# Mutating a minibinder against a transposase DDE domain

The target was a transposase DDE domain-containing protein from Bacillaceae.

Target sequence: MRHELAKRGQHHAYAVVDSMPIELCHAARMYRVKRFQGIADIGLCALKKQWYYGFKLTDQGLPMGYVVTEASCHDRAAAETVMTQIPHPFNLGDNGFISSEWQKKLYEAYQIAFWTPSRKNQKHRPSASWERWLKQKRKVIETVFSVLVDQYRITEIRANSIAGFEVALDGILLAYSLVTLGLVER

Starting minibinder: MSKREFLELVKRSDSPVVMELLKRELYEKYGQDAVDIVNDIVYQSGGSVRMMQDMLDFFINDLQ

Predicted complex (target, then binder):
């Protein structure tokens, strides 16, 4: 199932890689929560600059192009995992993924191009045209995460067992993939 | 120049003469912004001709 749906994503001109938190509790409780201890952990949400307890969802913006990891997993490690499981030749990341050595190795080892904007303090910065072009192409991932949170309530799964949680999570991501492929109506 | 013709130039863009032709033709049709992006692609490719040509191919296909 996953690989067949992912093959339909190969018609996309590019993938957009980003991560979002799946929070399991209110921030005030993150150091004393017992839910899924040993499986979930504490990580940093770079966007909010806030620590949270739960998981990290890393997504390519492609059908079935996602992985869920512990919250503390490094963004580049999670991105490499999803990009090698559901390959697409052209991937766009934000400045949190910048590593020239890693990006070059992705291309040499896996034939994956991974493009990022620059940091302001970078010695050889790309043009403003490059920065605007990448920013425009990346807008789609914000919509993906917004839909998952607001319409599918991916951050509000109530299952108390890890097996039940995984089934619910996978169900949401499958439903999203089927709707984006036009296989079912919302 | 058609998008197909640009893509043919990309295949030969490891030649400095062909690269300059590609940039001139892109400037004529799309302006300086397109040339700036091509220059950034060349820089980001770090001397890998294959990476450069793959990135140029993607960029050219994205043009209107």
């Amino acid at each position: 199932m996953r690989h067949e749906l992912a093959k339909r994503g190969q018609h996309h001109a590019y993938a957009v890689v980003d991560s979002m938190p799946i929070e399991l509790c209110h921030a005030a409780r993150m150091y004393r929560v017992k839910r899924f201890q040993g499986i979930a952990d504490i990580g940093l949400c770079a966007l909010k600059k806030q620590w949270y307890y739960g998981f990290k969802l890393t997504d390519q913006g492609l059908p079935m192009g996602y992985v869920v990891t512990e919250a503390s997993c490094h963004d580049r490690a999670a991105a490499e995992t999803v990009m090698t499981q559901i390959p697409h030749p052209f991937n766009l990341g934000d400045n949190g993924f910048i590593s020239s050595e890693w990006q070059k190795k992705l291309y040499e080892a896996y034939q994956i191009a991974f493009w990022t904007p620059s940091r302001k303090n970078q010695k050889h910065r790309p043009s403003a045209s490059w920065e605007r072009w990448l920013k425009q192409k990346r807008k789609v991932i914000e919509t993906v995460f917004s839909v998952l949170v607001d319409q599918y309530r991916i951050t509000e799964i109530r299952a108390n067992s890890i097996a039940g949680f995984e089934v619910a999570l996978d169900g949401i991501l499958l439903a999203y993939s089927l709707v984006t492929l036009g296989l079912v109506e919302r | 120049m058609s998008k197909r013709e640009f893509l043919e130039l990309v295949k030969r863009s490891d030649s400095p003469v062909v690269m300059e032709l590609l940039k001139r033709e892109l400037y004529e049709k799309y302006g300086q912004d397109a040339v700036d992006i091509v220059n950034d692609i060349v820089y980001q490719s770090g001397g890998s001709v294959r990476m450069m040509q793959d990135m140029l191919d993607f960029f050219i296909n994205d043009l209107q």

Every effect described here reflects how a model rated a predicted interface, so structures and outcomes were computed, not measured.

## I to V at position 41

The first variant, I to V at position 41, scored level with the starting design, which remained the incumbent. In binder helix 3, isoleucine had rested against target W130. Valine, one carbon shorter, only grazed that ring, at no apparent cost.

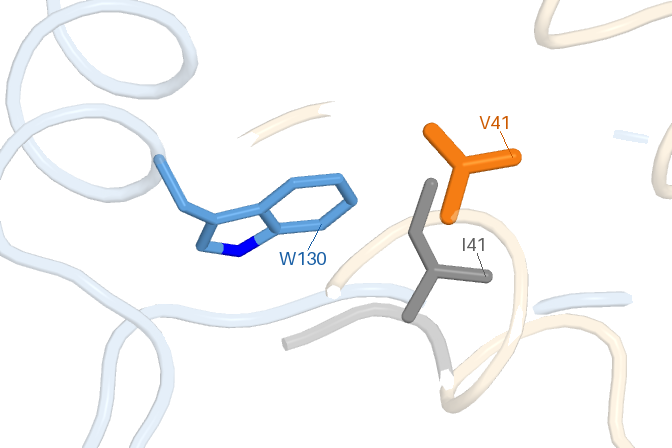
I to V at position 41 beside target W130, with the old side chain gray, the new one orange and the target blue. Throughout, dashed lines are the polar contacts of just the one model drawn; the description keeps to bonds found in a majority of the models.

## F to L at position 6

Changing F to L at position 6 also left the score essentially unchanged, and the incumbent stayed. Neither side chain made lasting contact with the target from this site in binder helix 1.

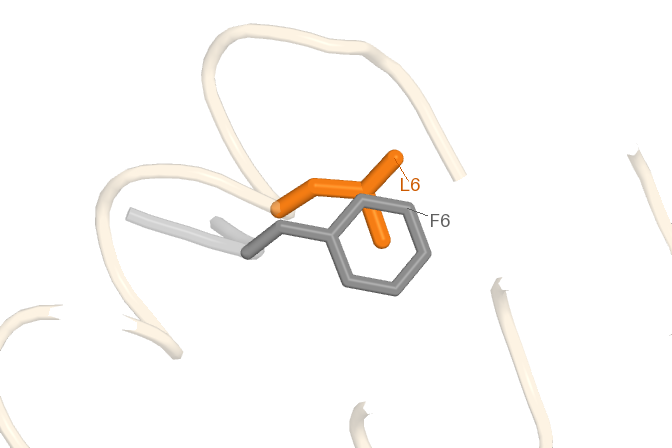
F to L at position 6, with no target residue near enough to draw.

## D to E at position 40 and M to F at position 55

Combining D to E at position 40 with M to F at position 55 scored far above the incumbent and replaced it. In helix 3, aspartate had hydrogen-bonded to target S127. The longer glutamate reached target S118 and H124 instead, while still touching W130. In helix 4, methionine had met only target W115, whereas phenylalanine lay against W115, W130 and W133, plausibly a better match for this aromatic cluster.

Binder Y43 also gained a hydrogen bond to target N121, and binder Q44 gained bonds to target S118 and the T116 backbone. Neither mutation could be credited alone.

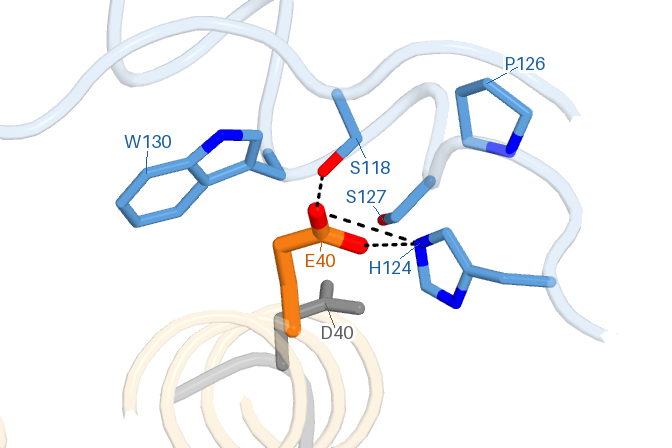
D to E at position 40, with target S118, H124, P126, S127 and W130.

## E to R at position 28

With E to R at position 28, the variant scored about the same as the incumbent and was not kept. Neither residue engaged the target from helix 2, which probably explains why reversing the charge mattered little.

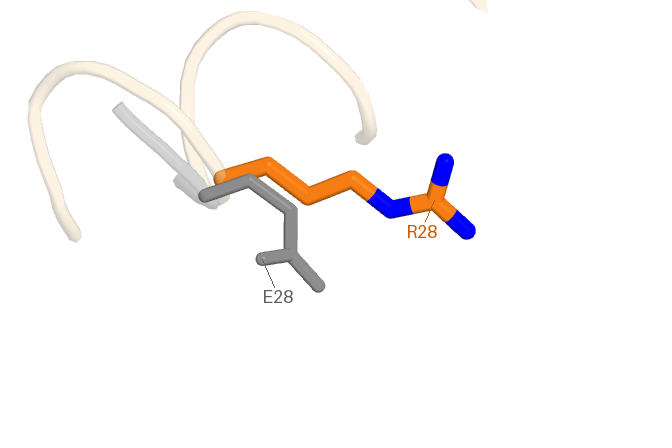
E to R at position 28, with no target residue within drawing range.

## I to V at position 41, alongside E40 and F55

In this new background, I to V at position 41 scored above the incumbent and was carried forward. Isoleucine had only brushed target W115 and W130, while valine settled against W115. The smaller side chain may have fitted better once binder F55 shared those tryptophans. A previously neutral mutation thus helped in different surroundings.

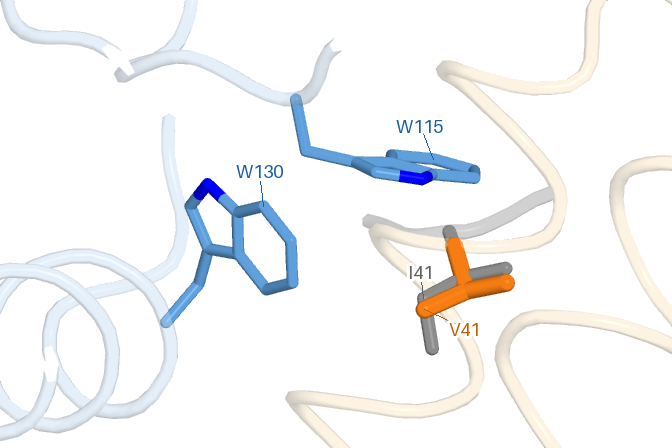
I to V at position 41, with target W115 and W130.

## E to D at position 40 and V to L at position 41

Pairing E to D at position 40 with V to L at position 41 scored far below the incumbent, so both were dropped. Aspartate traded hydrogen bonds with target S118 and H124 for bonds with S127. Leucine touched target W130 as well as W115, but binder Q44 and M51 lost contact with W115, and Q44 lost its bond to the target T116 backbone. Leucine may have crowded its neighbors, although its effect was not isolated.

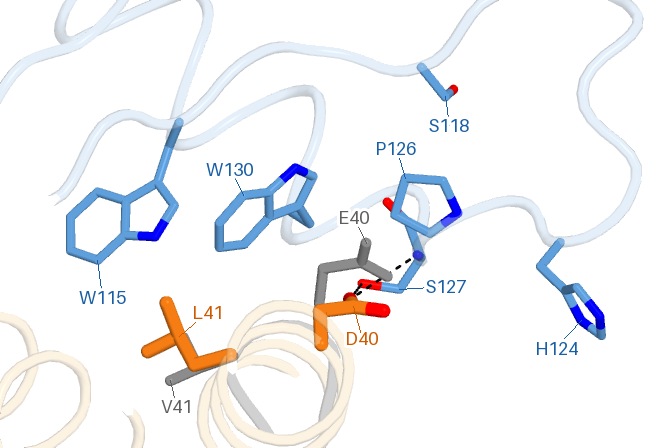
E to D at position 40 and V to L at position 41, with target W115, S118, H124, S127 and W130.

## Y to I at position 43 and F to Y at position 55

The variant carrying Y to I at position 43 and F to Y at position 55 fell far below the incumbent and was discarded. Isoleucine preserved the contact with target H124. Phenylalanine had nestled among target F90, W115, W130 and W133, but tyrosine kept only W115 of these, touching A113 and hydrogen-bonding to the F114 backbone. Binder V41, Q44 and M51 all lost W115. Accommodating the hydroxyl may have displaced the ring, though either mutation could have contributed.

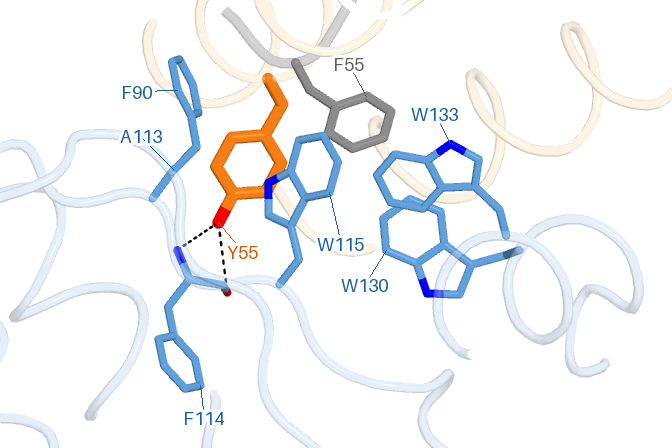
F to Y at position 55, with target F90, A113, F114, W115, W130 and W133.

## D to H at position 33 and Q to H at position 44

Introducing D to H at position 33 and Q to H at position 44 put the score far below the incumbent, which stood. Binder D33 had formed a salt bridge with target R132 and a hydrogen bond with S129. Binder Q44 had bonded to the target T116 backbone. Histidine lacks aspartate's negative charge and glutamine's flexibility, but the variant could not be placed reliably on the target, so its contacts offered no explanation.

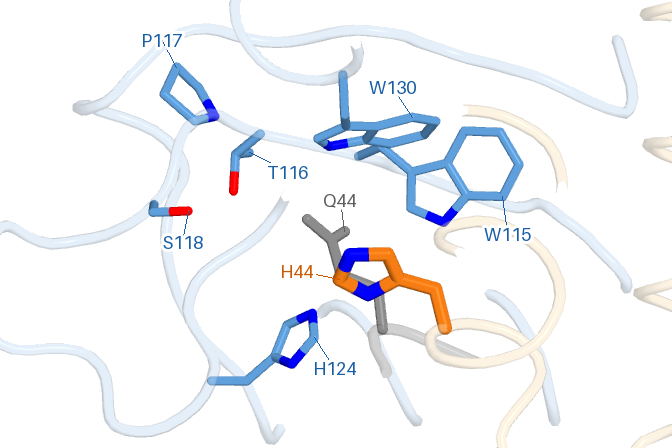
Q to H at position 44, with target W115, T116, S118 and W130.

## F to H at position 55

On its own, F to H at position 55 scored far below the incumbent and was rejected. Histidine touched and hydrogen-bonded to target W115 but gave up F90, W130 and W133. As with tyrosine, a new hydrogen bond accompanied lost packing, suggesting that this site preferred a wholly nonpolar ring.

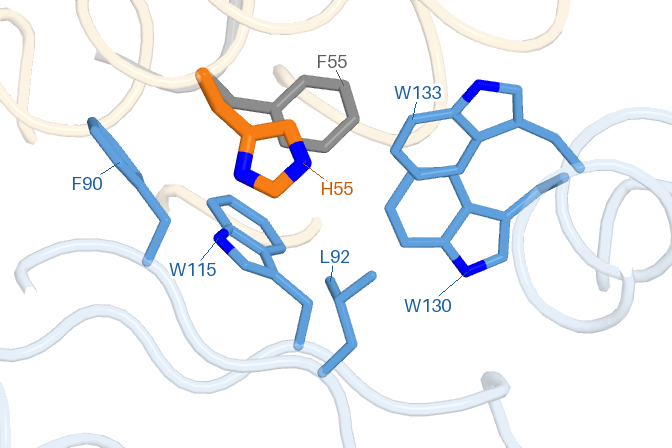
F to H at position 55, with target F90, W115, W130 and W133.

## Q to W at position 44

The mutation Q to W at position 44 also landed far below the incumbent and was set aside. Tryptophan contacted target W115 and W130, as glutamine had, but made no hydrogen bond to the T116 backbone. Binder E40 lost its bond to target S118, and binder V41 lost target W115. Bulk apparently could not substitute for a slender polar side chain.

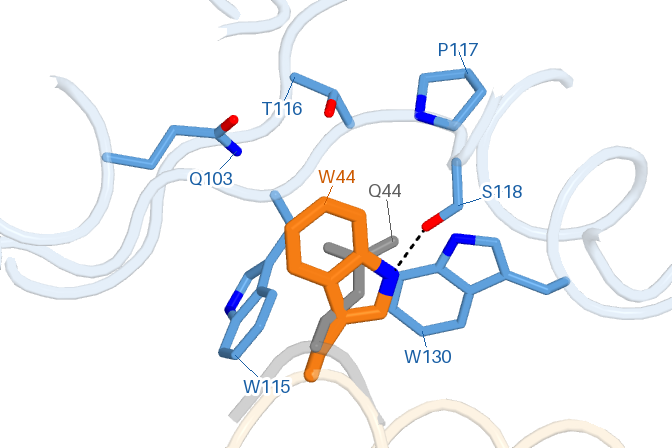
Q to W at position 44, with target W115, T116, S118 and W130.

## E to R at position 40 and F to L at position 55

Together, E to R at position 40 and F to L at position 55 scored far below the incumbent, and neither was retained. The variant replaced both the carboxylate that bonded to target S118 and H124 and the ring that occupied the aromatic cluster. No dependable binding arrangement was predicted, leaving the cause unresolved.

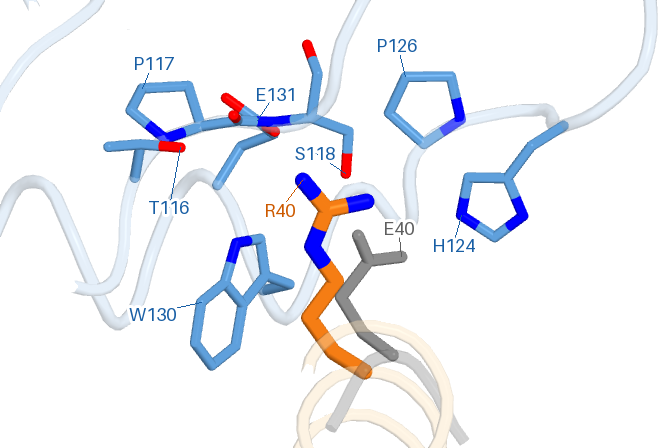
E to R at position 40, overlaid on the earlier design's pose, with target S118, H124, P126 and W130.

## E to D at position 40 and G to Q at position 46

A variant with E to D at position 40 and G to Q at position 46 scored above the incumbent and took its place. Aspartate gave up target S118 but kept a hydrogen bond to H124 and added bonds to the S127 side chain and backbone. In the loop between binder helices 3 and 4, glycine had made no stable contact, whereas glutamine reached target S100 and bonded to its backbone. Binder D36 also came against target S127.

The gain could not be divided between the mutations, but it showed that aspartate was compatible with a high score, pointing to leucine 41 as the likelier problem in the earlier pairing.

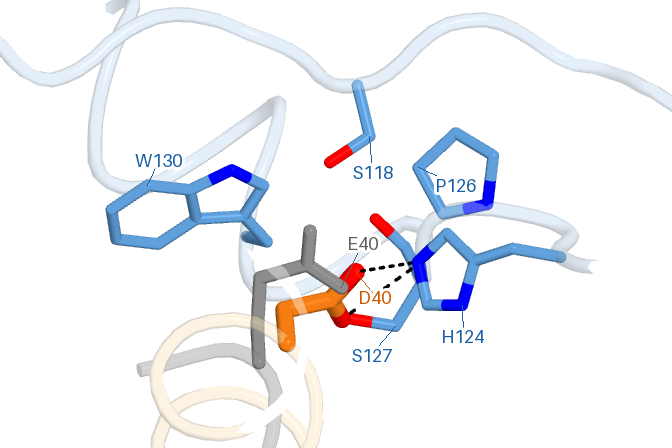
E to D at position 40, with target S118, H124, P126, S127 and W130.

## F to V at position 58

Substituting F to V at position 58 sent the score far below the incumbent, which was retained. From helix 4, phenylalanine had spanned target A13, Y14, F90 and W133. Valine reached only F90, probably leaving much of this hydrophobic patch uncovered.

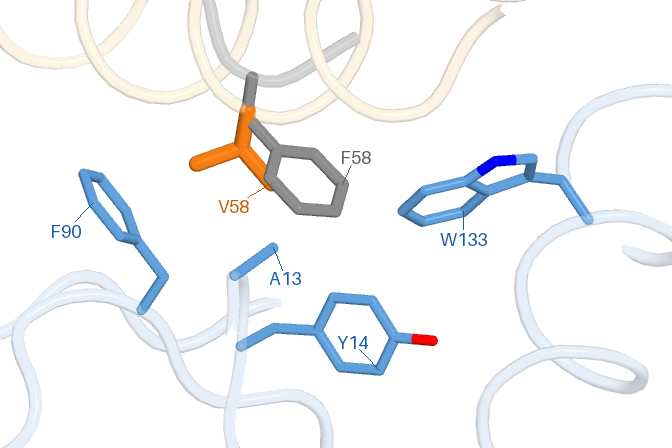
F to V at position 58, with target A13, Y14, F90 and W133.

## Q to L at position 44 and Q to Y at position 53

With Q to L at position 44 and Q to Y at position 53, the variant scored below the incumbent and was not adopted. Leucine lay against target W115 and W130 but could not reproduce glutamine's hydrogen bonds to S118 and the T116 backbone. Binder D40 also lost its bond to target H124. Position 53 had no persistent target contact before or after, making position 44 the more probable cause.

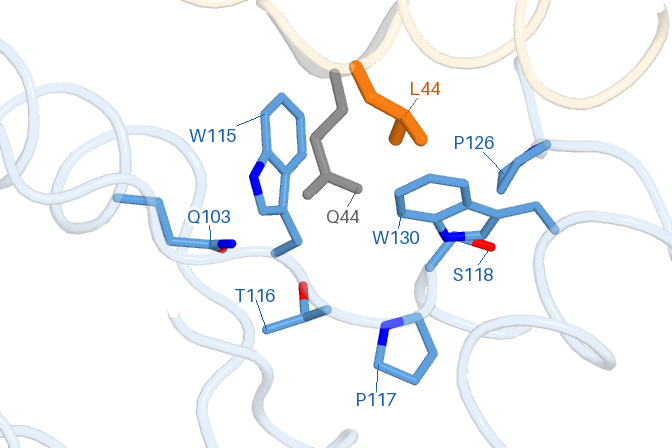
Q to L at position 44, with target W115, T116, S118 and W130.

## V to I at position 41 and Q to L at position 44

Combining V to I at position 41 with Q to L at position 44 scored far below the incumbent, which again stood. Isoleucine merely skimmed target W115 and W130, where valine had sat firmly, and leucine again lacked glutamine's hydrogen bonds. Binder D40 and Q46 lost their bonds to target H124 and S100, respectively. The steeper fall was consistent with valine's earlier advantage, although this pair did not isolate it.

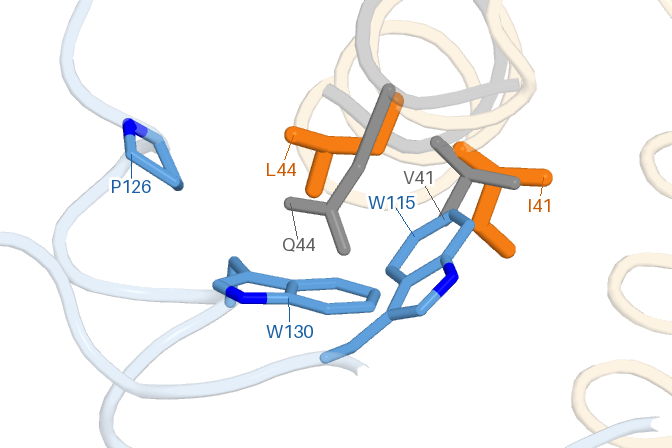
V to I at position 41 and Q to L at position 44, with the old binder overlaid on the new pose beside target W115, P126 and W130.

## The resulting design

The best design scored far above the start and had a confidently predicted interface. It carried I to V at position 41, G to Q at position 46 and M to F at position 55, with position 40 back at aspartate.

Final sequence: MSKREFLELVKRSDSPVVMELLKRELYEKYGQDAVDIVNDVVYQSQGSVRMMQDFLDFFINDLQ

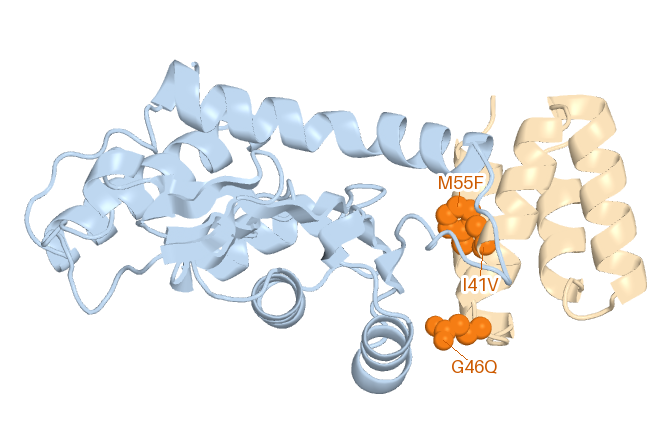
The final complex, with the target pale blue, the binder pale orange and side chains differing from the start as orange spheres.

## What the predictions favored

The predictions favored nonpolar coverage of the target's aromatic surface by binder helices 3 and 4. Phenylalanine suited position 55, among target F90, W115, W130 and W133, and position 58, beside target A13, Y14, F90 and W133. Once these were in place, compact valine suited position 41.

Around this core, they favored polar side chains: glutamine at position 44 for target T116 and S118, and either acidic residue at position 40 for the target loop around H124. Binder Q46 added a bond to target S100, while binder D33 and D62 paired with target R132 and K137, although none of these three was tested alone.

The changes to avoid were polar rings at position 55, a small side chain at 58, larger residues at 41, and replacements at 44 that sacrificed its hydrogen bonds. Mutations away from the interface, at positions 6 and 28, made little predicted difference.